Researcher: The target is a Trm112 family protein from Pseudomonadota.

Target sequence: MDTKHLDMIVCPVTKSPLQHLDSERLAQMNTAIDAGGVHNHAEQSVSESLGEALVTHDGRVIYPIVDGIPILLEEESIDWNQIVE

Starting binder: SEKREILRLFIKNFFKFMKRTGDPGRALEVLRKAFSDEFRQFFTEEFYTRLFEVAQEYLKKHKGDDGSFDEDDFTDEEFEEIVEALKDFIRE

The two are predicted to dock like this:
């Protein structure tokens, strides 16, 4: 999804604006995913590295992008706090 | 056009969400919450009704073998047929 369309969508839970997860944080998340320690909101293990993701402006709620489509489903969202440190 | 691009985006997201949830009603609810009011102004209630009908036809078409939804993305041709079917139900 290109930057032009991000202003048309919001987090469906909090209504917060969304932005692309930066490459440094994406790499941190993918490292944790590869180690097997990441679970989504539905408590399902996240097993595949993410090529892109969106995050709320507070840096807290991560939505994967799959095939160019942000998966704005709460159950598939990832809480950044499980990645931190 | 910009409206056609917005339509494509909405339809792609809707079917992706429907496929992941197995529930067209849930997919629609999420998209209505996730798209801003400015963006949603182009979609009528008739559009939503028609989209729901197309979703049911899609589910019938792809259900018969094992009930799985995991592998079936639209072909480019199927996607364009859906866009053509729905374009007349959006505002200006």
């Amino acid at each position: 999804m290109d930057t032009k369309h991000l202003d048309m969508i919001v987090c469906p839970v909090t209504k917060s604006p969304l932005q692309h997860l930066d490459s440094e944080r994406l790499a941190q998340m993918n490292t944790a995913i590869d180690a097997g320690g990441v679970h989504n909101h539905a408590e399902q293990s996240v097993s595949e590295s993410l090529g892109e993701a969106l995050v709320t402006h507070d840096g807290r709620v991560i939505y994967p992008i799959v095939d160019g489509i942000p998966i704005l489903l709460e159950e598939e969202s990832i809480d950044w706090n499980q990645i931190v440190e | 056009s910009e409206k056609r691009e917005i339509l494509r985006l909405f339809i792609k997201n809707f079917f992706k969400f429907m496929k992941r949830t197995g529930d067209p009603g849930r997919a629609l609810e999420v998209l209505r919450k996730a798209f801003s009011d400015e963006f949603r102004q182009f979609f009528t209630e008739e559009f939503y009704t028609r989209l729901f009908e197309v979703a049911q036809e899609y589910l019938k078409k792809h259900k018969g073998d094992d009930g799985s939804f995991d592998e079936d993305d639209f072909t480019d041709e199927e996607f364009e047929e859906i866009v053509e079917a729905l374009k007349d139900f959006i505002r200006e």

Modeller: All structures and binding outcomes here are computed predictions, not measurements.

Researcher: The first mutant is G64→K + D76→E, at binder loop and helix 5 positions with no steady hold on the target. True or false: it strengthens binding.

Modeller: False; predicted binding is essentially unchanged. Neither new side chain engages the target, and the starting design remains the incumbent.

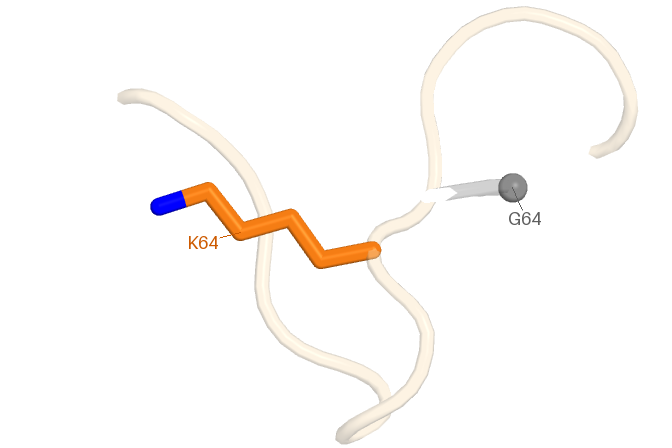
G64→K, with no target residue close enough to draw; close-ups show old side chains gray, new ones orange and target residues blue. Each close-up shows one of several predicted models, with close polar atoms joined by dashes; the discussion ignores those that don't recur across predictions.

Researcher: Binder A34, in helix 2, makes a backbone hydrogen bond with target V10. Would binding be better or worse after A34→I?

Modeller: Neither, it is predicted to be similar. Isoleucine keeps that bond and reaches target P12 and L72, but binder V30 loses P12, perhaps cancelling the gain.

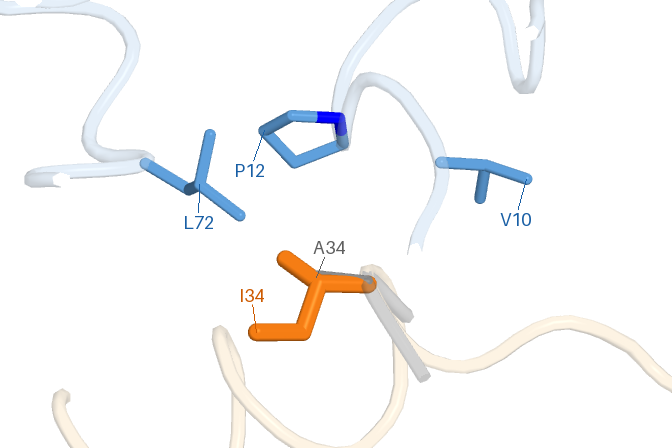
A34→I with target V10, P12 and L72.

Researcher: Binder F17, in helix 1, lies against target I71, L72 and L73, and binder V30 against P12 and L73. Assume F17→Y + V30→L. Is binding predicted to drop?

Modeller: Yes. Tyrosine hydrogen-bonds to the target's L72 backbone but leaves I71, while leucine finds no stable contact. Binder K16 also loses its salt bridge to target D67. Either edit could be responsible.

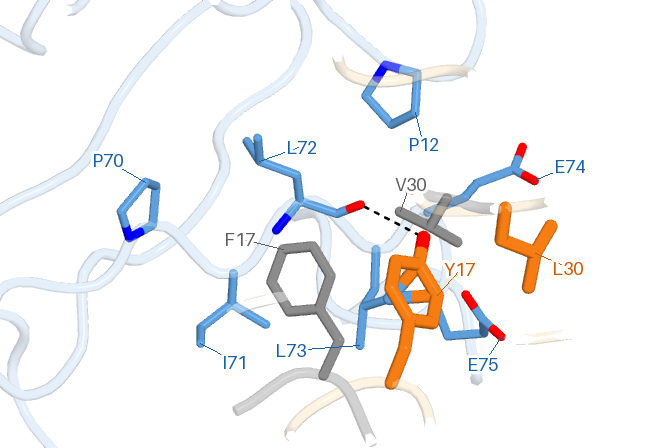
F17→Y + V30→L with target P12 and P70 through E75.

Researcher: Binder R20, in helix 1, rests on target I71 and forms a salt bridge with E76. Does R20→D strengthen or weaken the complex?

Modeller: It greatly weakens the predicted complex, leaving no reliable pose. A short, negative side chain probably both uncovers target I71 and repels E76.

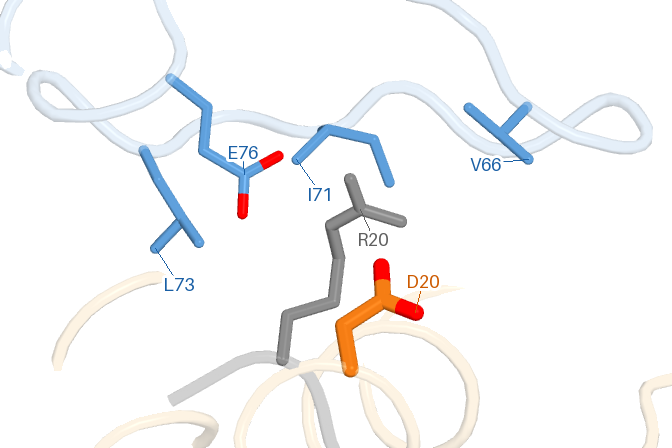
R20→D with target V66, I71, L73 and E76.

Researcher: In helix 2, binder R26 pairs with target E75, while K33 touches target P12 and has a backbone hydrogen bond to K15. True or false: R26→K + K33→L strengthens binding.

Modeller: False; modelled binding barely changes. Lysine preserves the salt bridge, and leucine keeps both contacts, neither of which requires a charge.

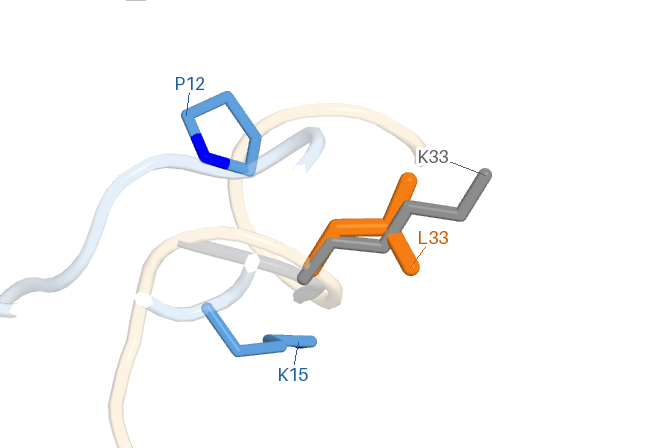
K33→L with target P12 and K15.

Researcher: Would binding be better or worse after R26→N, at that same partner of target E75?

Modeller: Worse, according to the prediction. The salt bridge disappears, and binder T21 and V30 lose target L73 and P12, respectively. Since lysine is tolerated, this position seems to need a long, positive side chain.

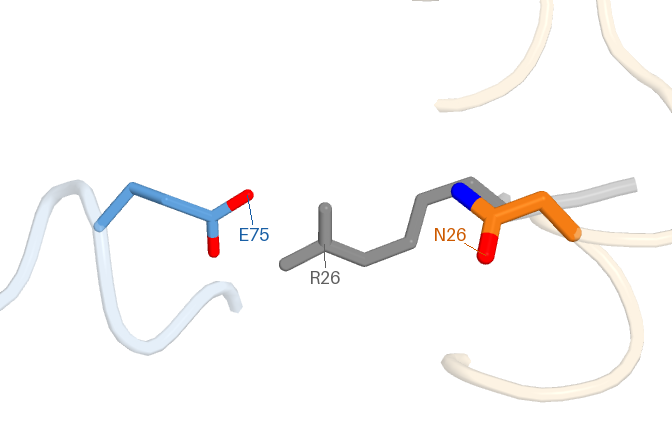
R26→N with target E75.

Researcher: Binder L9, in helix 1, touches target M1 and H5. Assume L9→F. Is binding predicted to drop?

Modeller: No, it's predicted to rise, and this mutant becomes the incumbent. The ring contacts target H5, M8, I9 and P70, probably filling a largely hydrophobic hollow more completely than leucine.

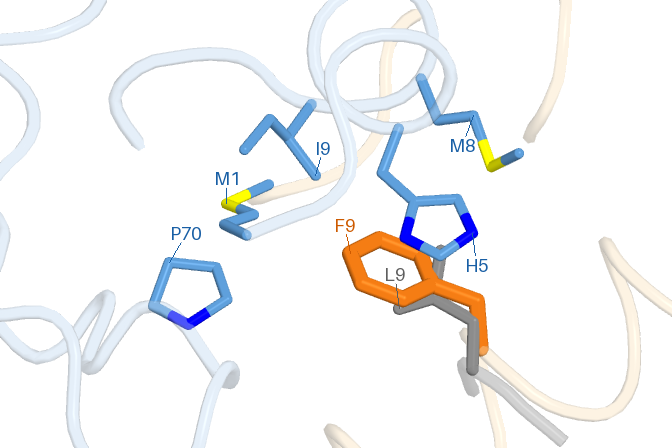
L9→F with target M1, H5, M8, I9 and P70.

Researcher: Binder R20 now covers target I71 and L73 while pairing with E76, and binder V30 touches L73. Does R20→Y + V30→A strengthen or weaken the complex?

Modeller: Neither, in the model, so the incumbent stays. Tyrosine lies against all three target residues, while alanine only grazes L73. Packing can apparently stand in for the salt bridge at position 20.

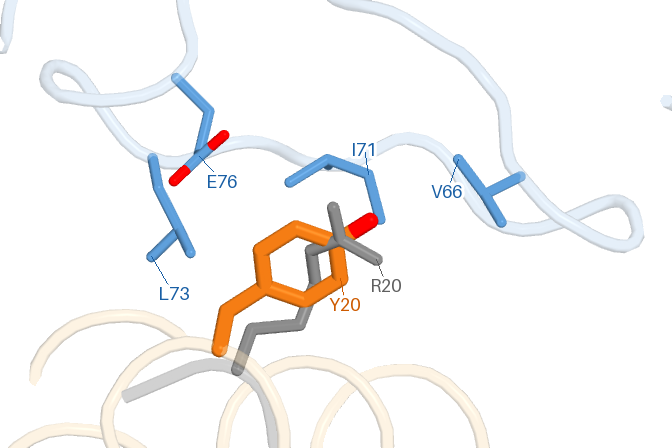
R20→Y with target V66, I71, L73 and E76.

Researcher: In helix 1, binder E5 hydrogen-bonds to target H5, and K16 touches target V66, I69 and I71 and pairs with D67. True or false: E5→S + K16→P strengthens binding.

Modeller: False; predicted binding gets weaker. Serine just brushes target K4, proline retains only I69, and binder F9 loses target P70. Proline may distort the helix, though the lost hydrogen bond could also matter.

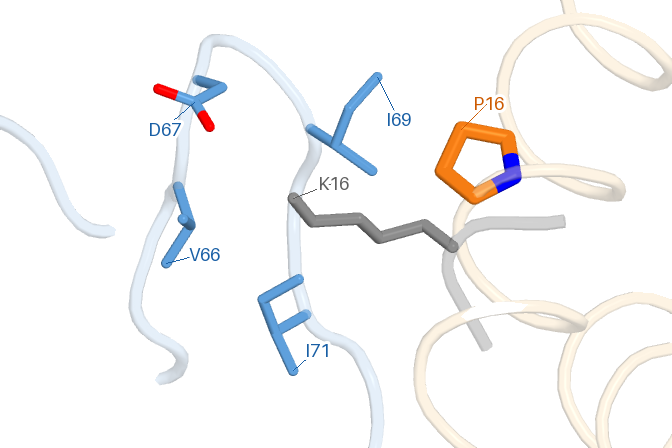
K16→P with target V66, D67, I69 and I71.

Researcher: Would binding be better or worse after F17→Y alone, where the binder's ring meets target I71, L72 and L73?

Modeller: Neither, it should be similar, and the edit is not kept. Tyrosine packs along target P70 to L73 and hydrogen-bonds to the P70 and L72 backbone, perhaps just repaying the cost of burying a hydroxyl. That casts suspicion on V30→L in the earlier pair, although the incumbent has since changed.

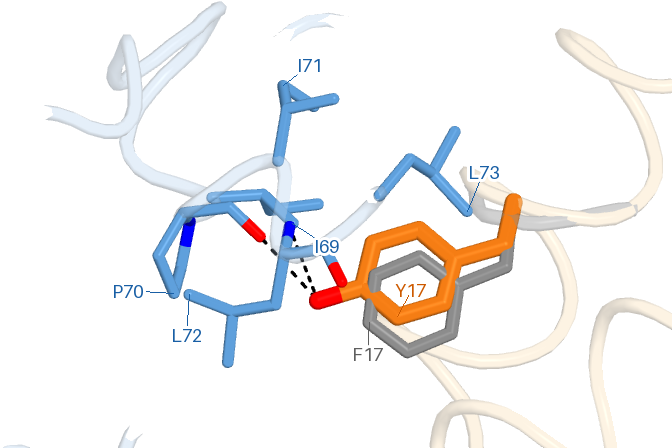
F17→Y with target I69 through L73.

Researcher: In helix 1, binder I6 touches target M8, and T21 touches target L73. Assume I6→V + T21→D. Is binding predicted to drop?

Modeller: Yes, it is. Valine still reaches target M8, but aspartate loses L73, and binder K16 and F17 shed some packing. A negative charge beside a hydrophobic patch is the likelier cause, though the edits are not separated.

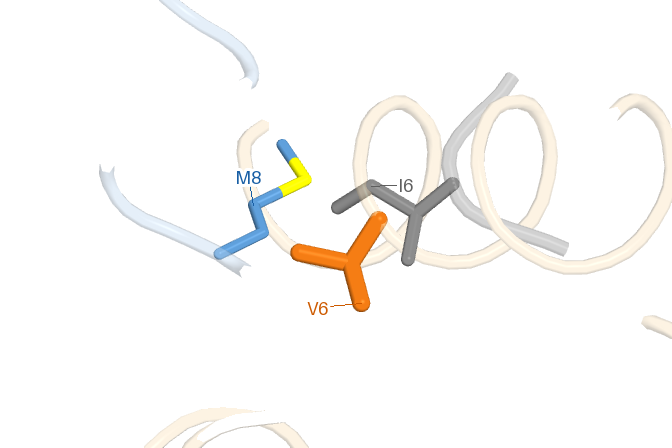
I6→V with target M8.

Researcher: Binder F39, in helix 3, sits against target D7 and M8. Does F39→Y strengthen or weaken the complex?

Modeller: It is predicted to do neither. The ring keeps both contacts, and the hydroxyl gains no hydrogen bond to the target.

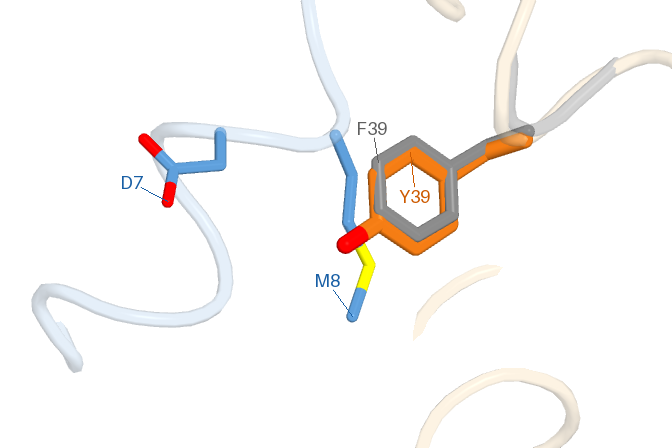
F39→Y with target D7 and M8.

Researcher: Binder N13, in helix 1, only skims target I69 and P70. True or false: N13→F strengthens binding.

Modeller: False; computed binding weakens. The new ring reaches target P70 and L72, but binder F9 loses target I9 and P70. Two rings a helical turn apart may be competing for space.

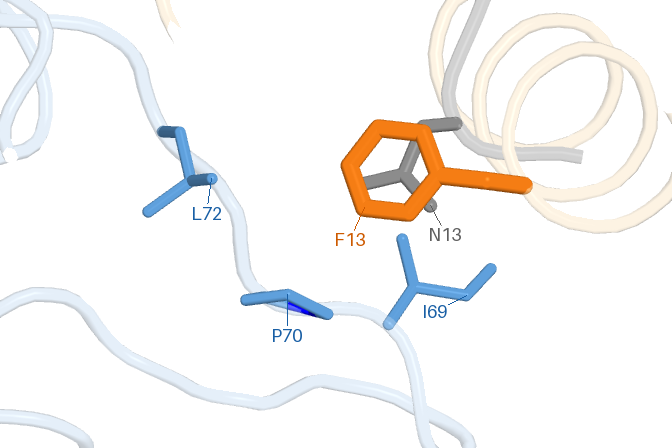
N13→F with target I69, P70 and L72.

Researcher: Take that lightly engaged N13 together with binder K33, which touches target P12. Would binding be better or worse after N13→L + K33→L?

Modeller: Better, by prediction, and this becomes the incumbent. Binder L13 settles on target P70, L33 holds P12 and makes a backbone hydrogen bond to K15, and binder V30 regains P12. Leucine may supply hydrophobic contact at 13 without a ring's bulk, but neither edit is tested alone.

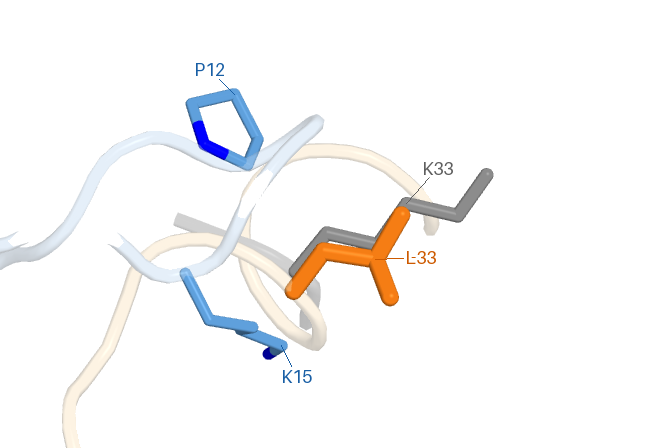
K33→L with target P12 and K15.

Researcher: Binder K16 still contacts target V66, I69 and I71 and pairs with D67. Assume K16→V. Is binding predicted to drop?

Modeller: No, it's predicted to stay level, and the incumbent stands. Valine keeps only target I69, so the salt bridge looks dispensable. Proline kept that same contact, suggesting the earlier loss came from its backbone effect or from E5→S.

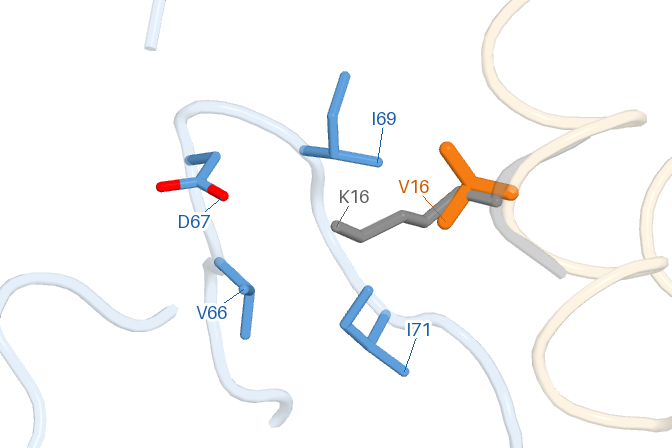
K16→V with target V66, D67, I69 and I71.

Researcher: Binder F9 now touches target M1, H5, M8 and I9, and binder R26 pairs with E75. Does F9→Y + R26→K strengthen or weaken the complex?

Modeller: Neither, as modelled. Tyrosine retains only target H5 and M8, while lysine keeps the salt bridge. Both edits are conservative, which may explain the tolerance.

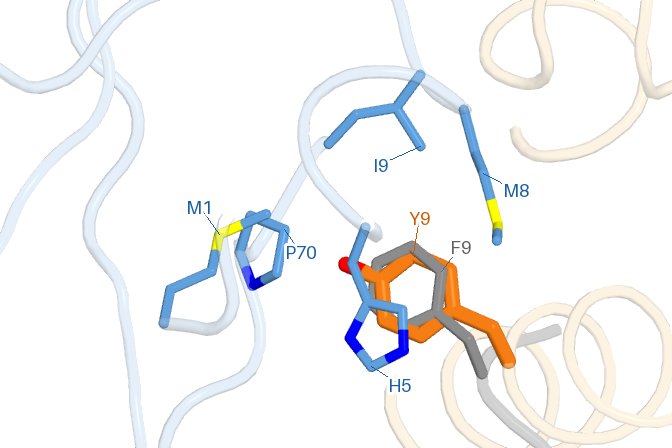
F9→Y with target M1, H5, M8, I9 and P70.

Researcher: Binder I6 touches target M8, K16 spans V66, D67, I69 and I71, and F17 covers I71 to L73. True or false: I6→A + K16→V + F17→Y strengthens binding.

Modeller: True, predicted binding improves, and all three edits enter the incumbent. Alanine keeps target M8, valine keeps I69, and tyrosine hydrogen-bonds to the P70 and L72 backbone. Binder E5 gains packing on target H5 and M8, and binder S36 gains a hydrogen bond to M8's backbone. Smaller side chains may let the helix seat better, but K16→V and F17→Y were each neutral alone and I6→A is never isolated, so the credit is shared.

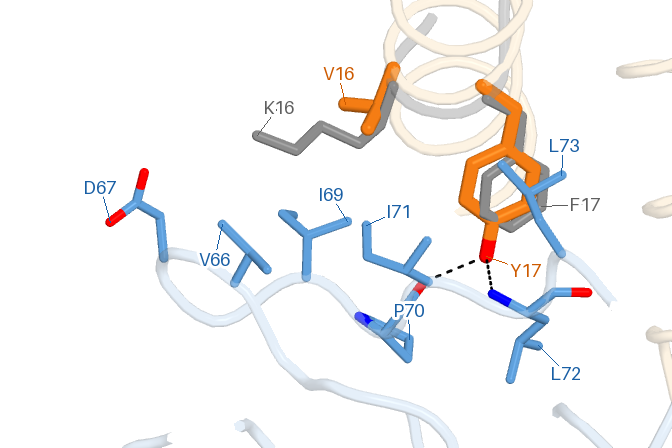
F17→Y and K16→V with target V66, D67 and I69 through L73.

Researcher: Binder S36, in a loop, hydrogen-bonds to target M8's backbone through both its own backbone and its hydroxyl. Would binding be better or worse after S36→A?

Modeller: Neither, it is expected to be similar. The backbone bond survives, so the hydroxyl seems to add little. The incumbent keeps its serine.

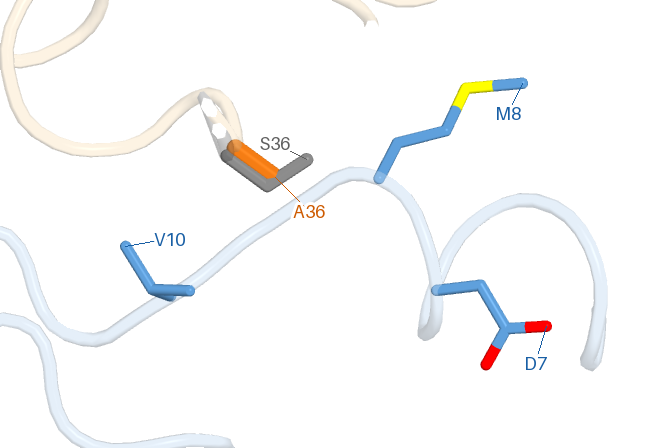
S36→A with target D7, M8 and V10.

Researcher: Binder F39 now touches only target M8. Assume F39→Y on this incumbent. Is binding predicted to drop?

Modeller: No, it's predicted to hold steady. Tyrosine makes the same contact, with no evident benefit from its hydroxyl, so phenylalanine stays.

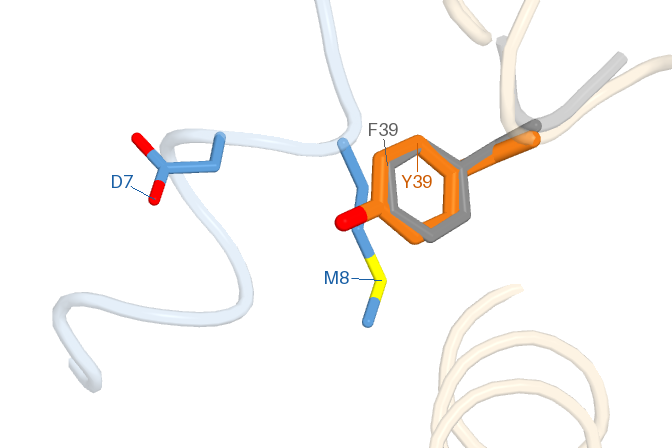
F39→Y with target D7 and M8.

Researcher: Which design is best overall?

Modeller: The incumbent carrying I6→A + L9→F + N13→L + K16→V + F17→Y + K33→L. It is predicted to bind far better than the start, with a confidently modelled interface.

Final binder: SEKREALRFFIKLFFVYMKRTGDPGRALEVLRLAFSDEFRQFFTEEFYTRLFEVAQEYLKKHKGDDGSFDEDDFTDEEFEEIVEALKDFIRE

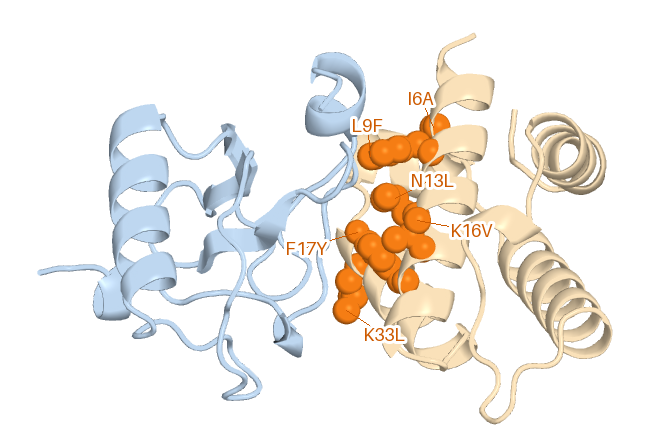
The final complex, with target pale blue, binder pale orange and side chains that differ from the start as orange spheres.

Researcher: What does this target want from a binder?

Modeller: The predictions favor hydrophobic cover for target M8, P12 and I69 to L73. On the binder, that means an aromatic ring at 9, phenylalanine or tyrosine at 17 and 39, and leucines at 13 and 33 as a pair. Small residues at 6 and 16 do well together with Y17. Binder positions 34 and 36 hold target V10 and M8 through backbone hydrogen bonds, leaving some freedom in their side chains.

The target's acidic E75 and E76 favor arginine or lysine at binder position 26 and a long or bulky residue, arginine or tyrosine, at 20. The predictions argue most strongly against aspartate at 20, and also against asparagine at 26 and phenylalanine at 13 beside F9. Proline at 16, aspartate at 21 and leucine at 30 are suspect, though each appears only alongside another edit.